Changing an antibody Fv against a Eubacteriales inorganic diphosphatase

Target diphosphatase (possibly one domain of the enzyme): MKRSVTVIVDRPLGSTHPAHPGLVYPVNYGYVPGVIAADGEEQDAYILGSDEPVRQFTGVLAAVVYRRDDVEEKWVVVPVDADFTEAEIARLIDFQEQYFNSTVHLCGD

Starting Fv, numbered sequentially along each chain: VH: EVQLQESGPSLVKPSQTLSLTCSVTGDSVTNNLYSWIRKFPGNKLEYMGYIASDGDINYHPSLKSRISITRDTSKNQYYLQLNSVTTEDTATYYCARNSLDYWGQGTSVTVSS VL: DIVLTQSPATLSVTPGDSVSLSCRASQSIRSNLHWYQQKSHESPRLLIKYVSIRASGIPSRFSGSGSGTDFTLSINSVETEDFGMYFCQQTYDLPLTFGGGTKLEIK

Co-folded model of the target and the binder:
Amino acid sequence: MKRSVTVIVDRPLGSTHPAHPGLVYPVNYGYVPGVIAADGEEQDAYILGSDEPVRQFTGVLAAVVYRRDDVEEKWVVVPVDADFTEAEIARLIDFQEQYFNSTVHLCGD
Amino acid sequence: EVQLQESGPSLVKPSQTLSLTCSVTGDSVTNNLYSWIRKFPGNKLEYMGYIASDGDINYHPSLKSRISITRDTSKNQYYLQLNSVTTEDTATYYCARNSLDYWGQGTSVTVSS
Amino acid sequence: DIVLTQSPATLSVTPGDSVSLSCRASQSIRSNLHWYQQKSHESPRLLIKYVSIRASGIPSRFSGSGSGTDFTLSINSVETEDFGMYFCQQTYDLPLTFGGGTKLEIK
């Protein structure tokens, strides 16, 4: 069974990226309270499979994004019954990940 | 259910200002990004601009000197204002949400003397 | 501005035929290419986002492929409700732009 995860959204779908003018978040993005990433901050996560902006989301950990040039990983959280391929995940997060040397690894059941 | 509906004049004279309203139900205008798109005679679509959920605004460069997009959260509406219109602004105008997953029905605007 | 060139301008087909519609970008847009359908007297409808991801409720006979500058919308076994205009759109860079459209019509 995939790990249950709750994400607090601080970059809702439809909001703008602070560092890239004119770039709009096409997905909800936030952090996982209580999980500390390697950089000492709470674990960042993408939410896929939701077409609405939300304040928080509970789903399952479907993939991990490893950035070769950064110590931190990013999580990908989806609805319980959602089934995303690695390629679909990569396309959906490319708006931000295109600026990093990153790889997407699906989590097993 | 999210619904978008355009309203405004169907006929505007050259040099005047075109003003359109998009009324939103089933969602808040501050929850999502909202856009204006127009379709010219001959089926050409133009993305005119947006107001993002956080209030950030972007306009098509060719319209920048004469376009304004605003919103009124108390009425749950957002607006298009296009100044100094010419016959080249004759089009069907649409409001739309986010990645254009919800569109209004469109309103036909003719600019003519 | 990123120009999207759609071809052909018109496709005349019989229901049951399979077709491919082309969209070519003037520069790489990575995977930021989306497809819309517009039937007569209707508003546009999102079909496919990010090259190949079907929008909710879109039949599996619609599929998309491509990358960079060259993209294809495929319709396997065209049905009578599929006739109308098809537009591609890029969201890679501002201003956001649409292709000129392909009209799919009955032969």

The heavy chain faces target loops around Gly14, Thr16, Val24 and Pro53, beside the acidic Asp51 and Glu52. The light chain mainly meets a helical surface bearing Glu88, Arg91, Leu92, Asp94 and Gln98. All structures and binding outcomes here are computed, not measured. Each trial modifies the best design so far and is compared with it.

Trial 1 combines heavy-chain Asn32Ile/Arg97Phe/Asn98Ser with light-chain Ser52Trp, and the predicted consequence is a large loss of binding. Originally, Asn32 rests on target Pro53, Arg97 forms a salt bridge with target Glu52, and Ser52 hydrogen-bonds to target Arg91. Removing those polar partners may hurt, but the variant cannot be placed reliably and no single change can be blamed.

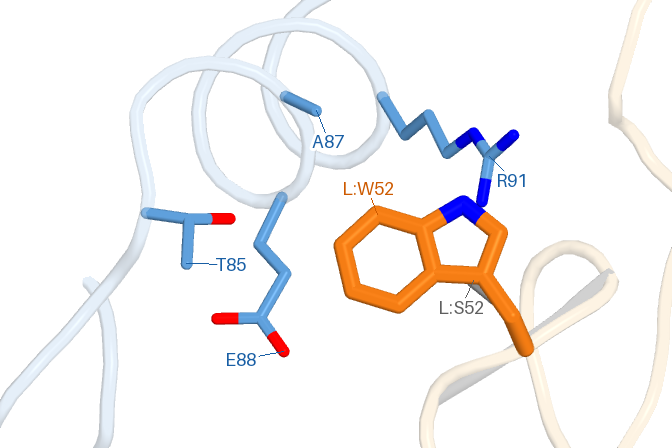
Light-chain Ser52Trp, overlaid on the earlier pose near target Glu88 and Arg91, with the old side chain gray, the new one orange and target residues blue. The close-ups each come from a single predicted structure, whose polar contacts are dashed; the text counts only contacts that most of the models share.

In trial 2, with light-chain Tyr50Glu, predicted binding drops sharply. This CDR-L2 tyrosine lies against target Leu92, and without it no dependable pose emerges. A charged carboxylate is probably a poor substitute for a ring beside leucine.

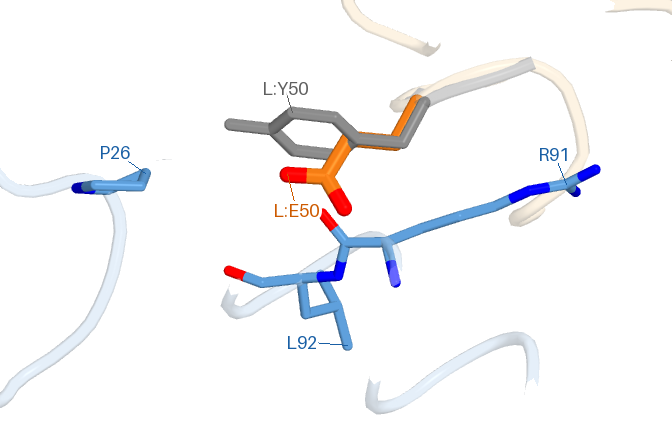
Light-chain Tyr50Glu, overlaid on the earlier pose near target Pro26, Arg91 and Leu92.

Trial 3, heavy-chain Ser53Arg, is predicted to be highly detrimental. This CDR-H2 serine hydrogen-bonds to the backbone of target Gly14 and Ser15, including a backbone-to-backbone bond with Gly14. The variant's position is uncertain, but such a close approach plausibly leaves no room for arginine.

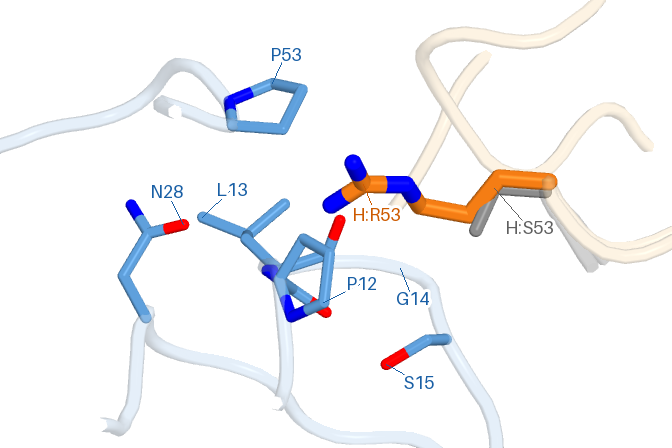
Heavy-chain Ser53Arg, overlaid on the earlier pose near target Gly14 and Ser15.

Trial 4, heavy-chain Leu33Ser/Ala52Tyr/Ser53Asp/Asn98Thr, probably makes a much worse binder. It shortens Leu33, which contacts target Val24, adds bulk where Ala52 grazes target Gly14 and Thr16, and replaces the hydrogen-bonding Ser53. With no trustworthy pose, these effects cannot be separated.

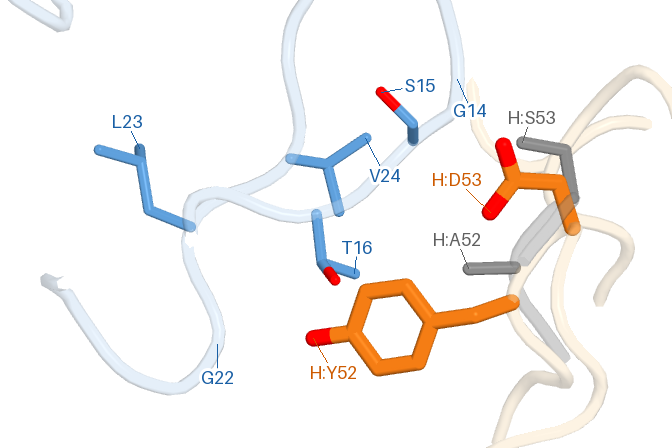
Heavy-chain Ser53Asp/Ala52Tyr, overlaid on the earlier pose near target Gly14, Ser15 and Thr16.

Trial 5 pairs heavy-chain Asn32Ile/Asp54Ser/Leu100Ser with light-chain Tyr92Asp, for a large predicted loss. Ile32 adds packing on target Leu13 and Gly14, and light-chain Arg30 gains a hydrogen bond to target Gln98. However, Ser54 only brushes target Thr16, where aspartate bonded to both side chain and backbone, and heavy-chain Ser53 loses its bonds to Gly14. Loosening CDR-H2 may outweigh the gains, though no change is tested alone.

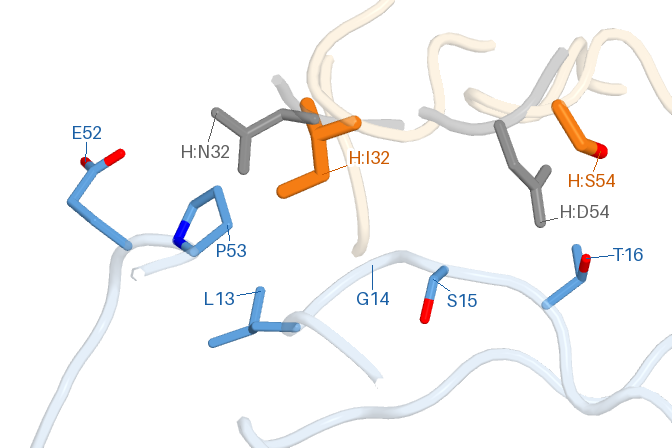
Heavy-chain Asn32Ile/Asp54Ser near target Leu13, Gly14, Thr16 and Pro53.

In trial 6, with light-chain Tyr92Met, predicted binding goes up. Both side chains at this CDR-L3 position only skim target Gln98, so the contacts do not explain the gain. Met92 is carried forward.

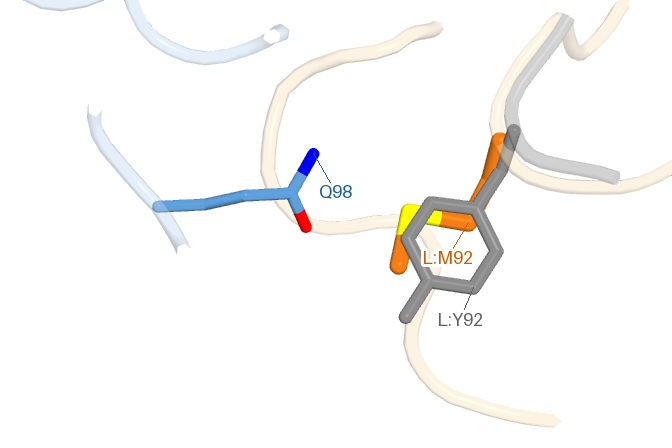
Light-chain Tyr92Met beside target Gln98.

Trial 7, heavy-chain Asp101Arg, is detrimental to predicted binding. The CDR-H3 aspartate hardly reaches target Asp51, whereas arginine forms a salt bridge with it. Heavy-chain Asp27 also leaves the like-charged target Glu52, while heavy-chain Asp54 stops packing on target Ser15. The charges look better matched, so the contacts give no clear reason for the decline.

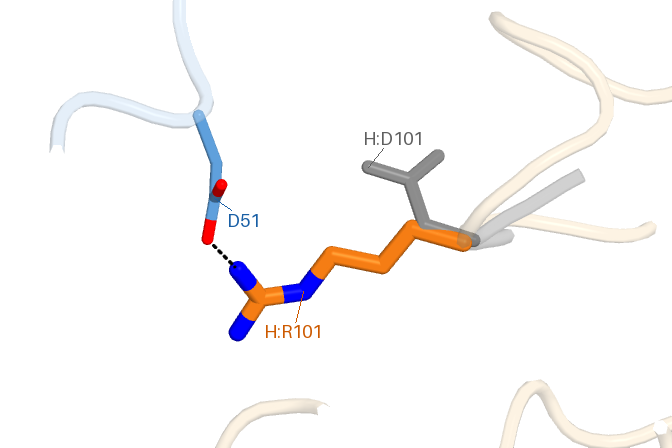
Heavy-chain Asp101Arg beside target Asp51.

Trial 8, heavy-chain Asn31Trp/Asn32Gly/Asp101Arg with light-chain Val51Ile, probably gives a better binder. In CDR-H1, Asn31 made only glancing contact, but tryptophan spreads across target Pro12, Pro53, Val54 and Arg55 and hydrogen-bonds to the Pro53 backbone. Gly32 gives up most of its predecessor's contact with Pro53. Ile51 reaches target Arg91, which valine no longer touched consistently.

Arg101 again pairs with target Asp51, while heavy-chain Asn98 and Tyr102 gain hydrogen bonds to the Asp51 backbone and to target Glu52, respectively. Since Arg101 alone was unfavorable, the gain seems to need its companions. The broad tryptophan ring is a plausible contributor, but is never isolated. All four changes are kept.

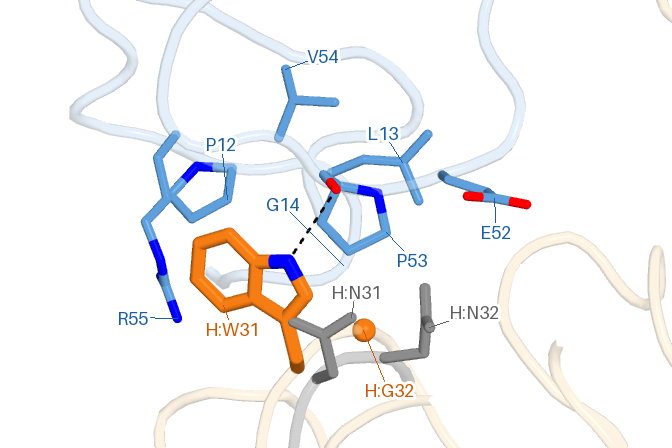
Heavy-chain Asn31Trp/Asn32Gly near target Pro12, Pro53, Val54 and Arg55.

Trial 9 is heavy-chain Ser53Asp, and the modelled result is a large loss. Aspartate touches target Ser15 but forfeits serine's backbone hydrogen bonds. Heavy-chain Asp54 also loses its bond to the target Thr16 backbone, and heavy-chain Tyr50 leaves target Val24. Since arginine fared badly too, the site appears to need a small, uncharged side chain.

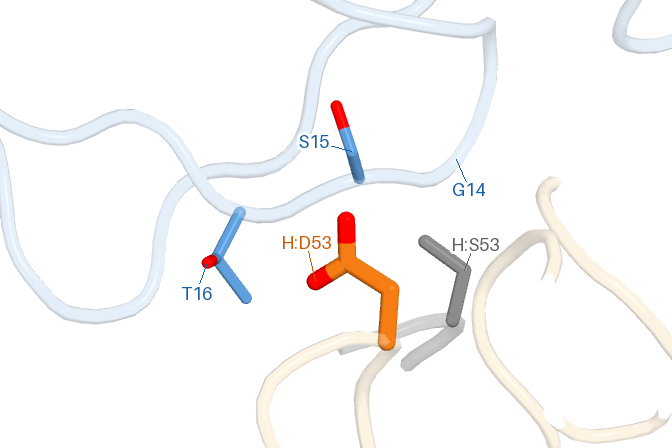
Heavy-chain Ser53Asp near target Gly14, Ser15 and Thr16.

In trial 10, with heavy-chain Asp56Glu, predicted binding stays about level. Either acid rests against target Thr16, suggesting that the extra length is tolerated but adds little. Asp56 stays.

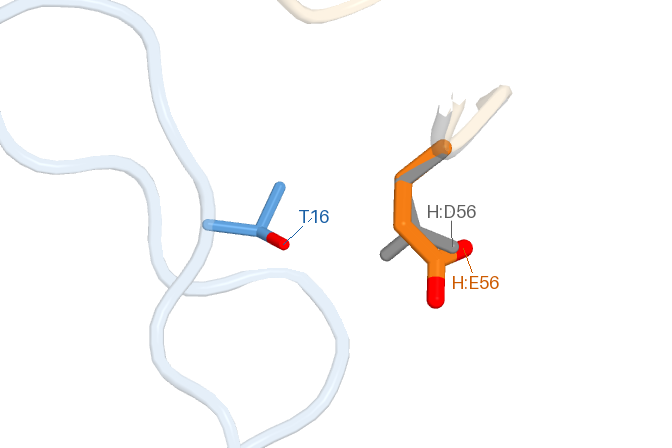
Heavy-chain Asp56Glu beside target Thr16.

Trial 11, light-chain Tyr50Ile, is strongly detrimental in the prediction. Isoleucine keeps contact with target Leu92 and also touches Arg91, yet heavy-chain Trp31, Ser53 and Asp54 each lose hydrogen bonding to the target backbone. Hydrophobicity alone seems insufficient; the flat ring may help seat the whole Fv.

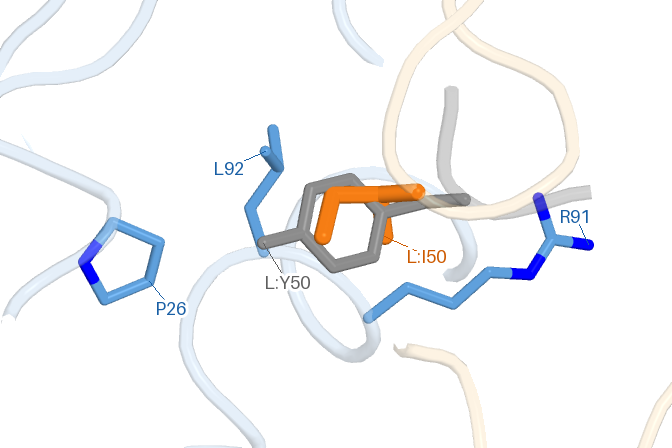
Light-chain Tyr50Ile near target Pro26, Arg91 and Leu92.

Trial 12, light-chain Tyr50Ser, probably yields a far weaker binder. Serine retains a hydroxyl but lacks the ring that covered target Leu92, and the complex cannot be modelled with confidence. This again points to tyrosine's size and shape.

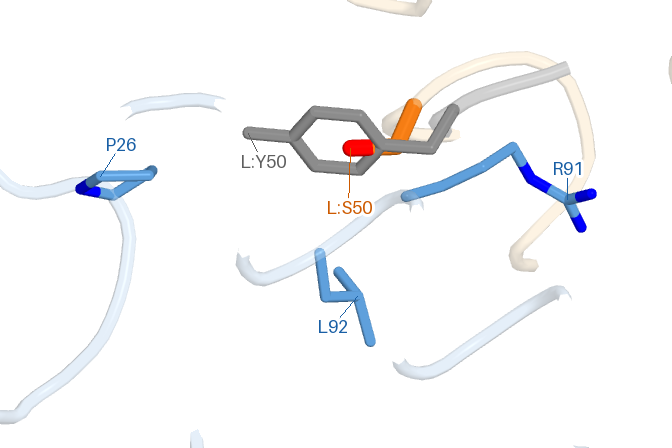
Light-chain Tyr50Ser, overlaid on the earlier pose near target Pro26, Arg91 and Leu92.

Trial 13, heavy-chain Ser99Phe, brings a predicted gain. This CDR-H3 serine had no lasting contact with the target, whereas phenylalanine nestles against target Leu13, Val24, Tyr25 and Pro26. Light-chain Tyr50 also picks up target Arg91. Covering a largely nonpolar patch with an aromatic ring likely explains the improvement, and Phe99 is kept.

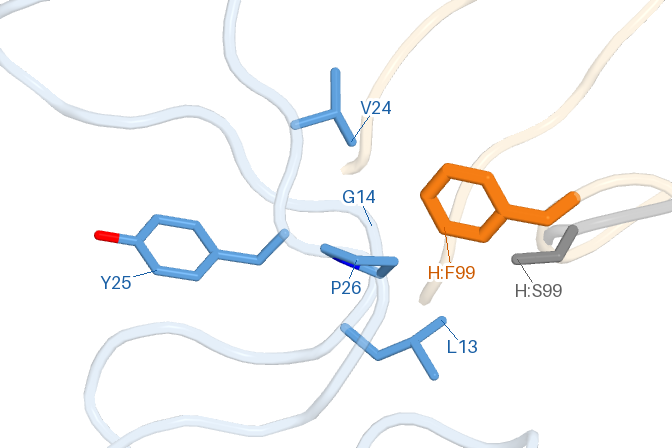
Heavy-chain Ser99Phe near target Leu13, Val24, Tyr25 and Pro26.

In trial 14, with light-chain Ser31Val, expected binding hardly moves. The CDR-L1 serine touches target Arg91, and valine adds Asp94, perhaps gaining little because these neighbors are charged. Ser31 stays.

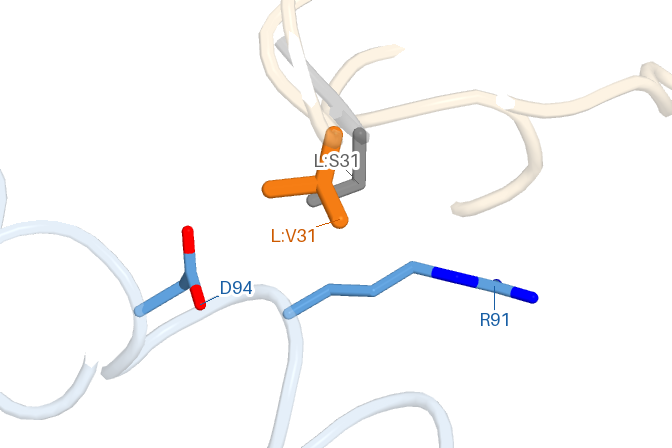
Light-chain Ser31Val near target Arg91 and Asp94.

Trial 15, light-chain Tyr50Arg, is predicted to be very harmful to binding. Arginine touches target Arg91 and Leu92 just as tyrosine does, so contacts alone do not explain it. Repulsion from Arg91 could contribute, but acidic, branched and small replacements also fared badly, making the missing ring the likelier common cause.

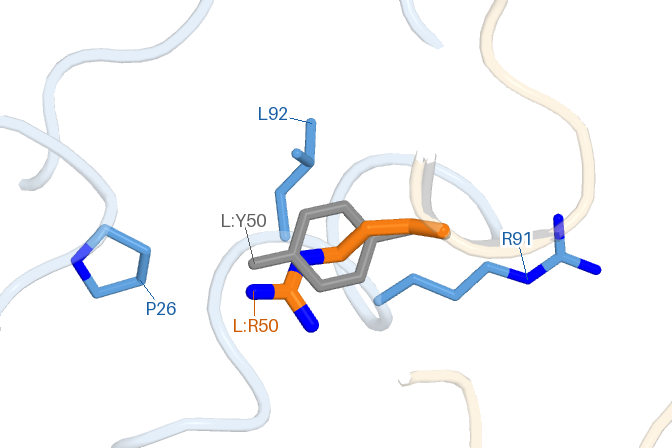
Light-chain Tyr50Arg near target Pro26, Arg91 and Leu92.

Trial 16, heavy-chain Leu33Val/Phe99Trp with light-chain Arg30Asn/Ile53Trp, probably produces a much poorer binder. It shortens Leu33 beside target Val24, enlarges Phe99, removes Arg30's salt bridge to target Asp94, and adds bulk where Ile53 meets target Glu88 and Leu92. Crowding and lost charge pairing are both possible, but no reliable pose is available to decide.

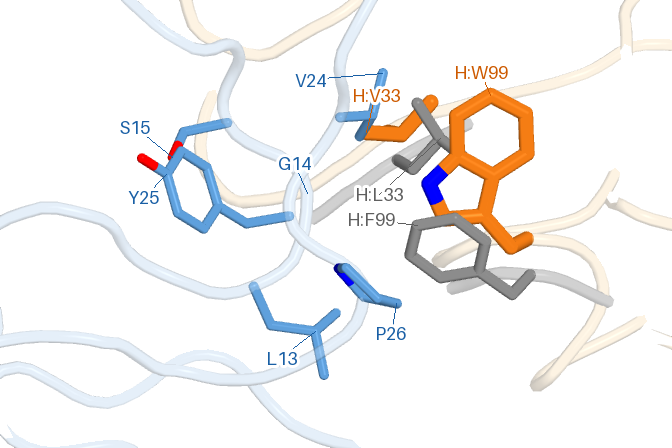
Heavy-chain Phe99Trp/Leu33Val, overlaid on the earlier pose near target Leu13, Val24, Tyr25 and Pro26.

The best design overall comes from trial 13 and carries heavy-chain Asn31Trp/Asn32Gly/Ser99Phe/Asp101Arg and light-chain Val51Ile/Tyr92Met. It has a confidently modelled interface and is predicted to bind far better than the start.

Final Fv: VH: EVQLQESGPSLVKPSQTLSLTCSVTGDSVTWGLYSWIRKFPGNKLEYMGYIASDGDINYHPSLKSRISITRDTSKNQYYLQLNSVTTEDTATYYCARNFLRYWGQGTSVTVSS VL: DIVLTQSPATLSVTPGDSVSLSCRASQSIRSNLHWYQQKSHESPRLLIKYISIRASGIPSRFSGSGSGTDFTLSINSVETEDFGMYFCQQTMDLPLTFGGGTKLEIK

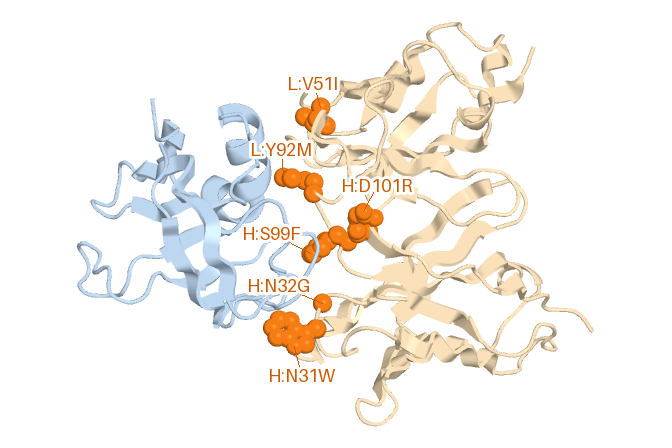
The final complex, with the target pale blue, the binder pale orange and side chains that differ from the start as orange spheres.

The predictions favor aromatic rings on this target's nonpolar patches: heavy-chain Phe99 against Leu13 and Val24 to Pro26, light-chain Tyr50 against Arg91 and Leu92, and, with less direct evidence, heavy-chain Trp31 around Pro53. They also favor small heavy-chain Ser53 at the target's Gly14 and Ser15 backbone, with neighboring Asp54 bonding to target Thr16.

The favored design meets the target's acids with basic side chains: heavy-chain Arg97 at Glu52, heavy-chain Arg101 and light-chain Lys49 at Asp51, and light-chain Arg30 at Asp94. Arg101 is supported only alongside the changes that arrived with it, and light-chain Met92 helps for unclear reasons. Heavy-chain position 56 and light-chain position 31 tolerate the modest swaps tried. The predictions argue against charge at heavy-chain position 53, losing the ring at light-chain position 50, and adding contacts at the expense of hydrogen bonds to the target backbone.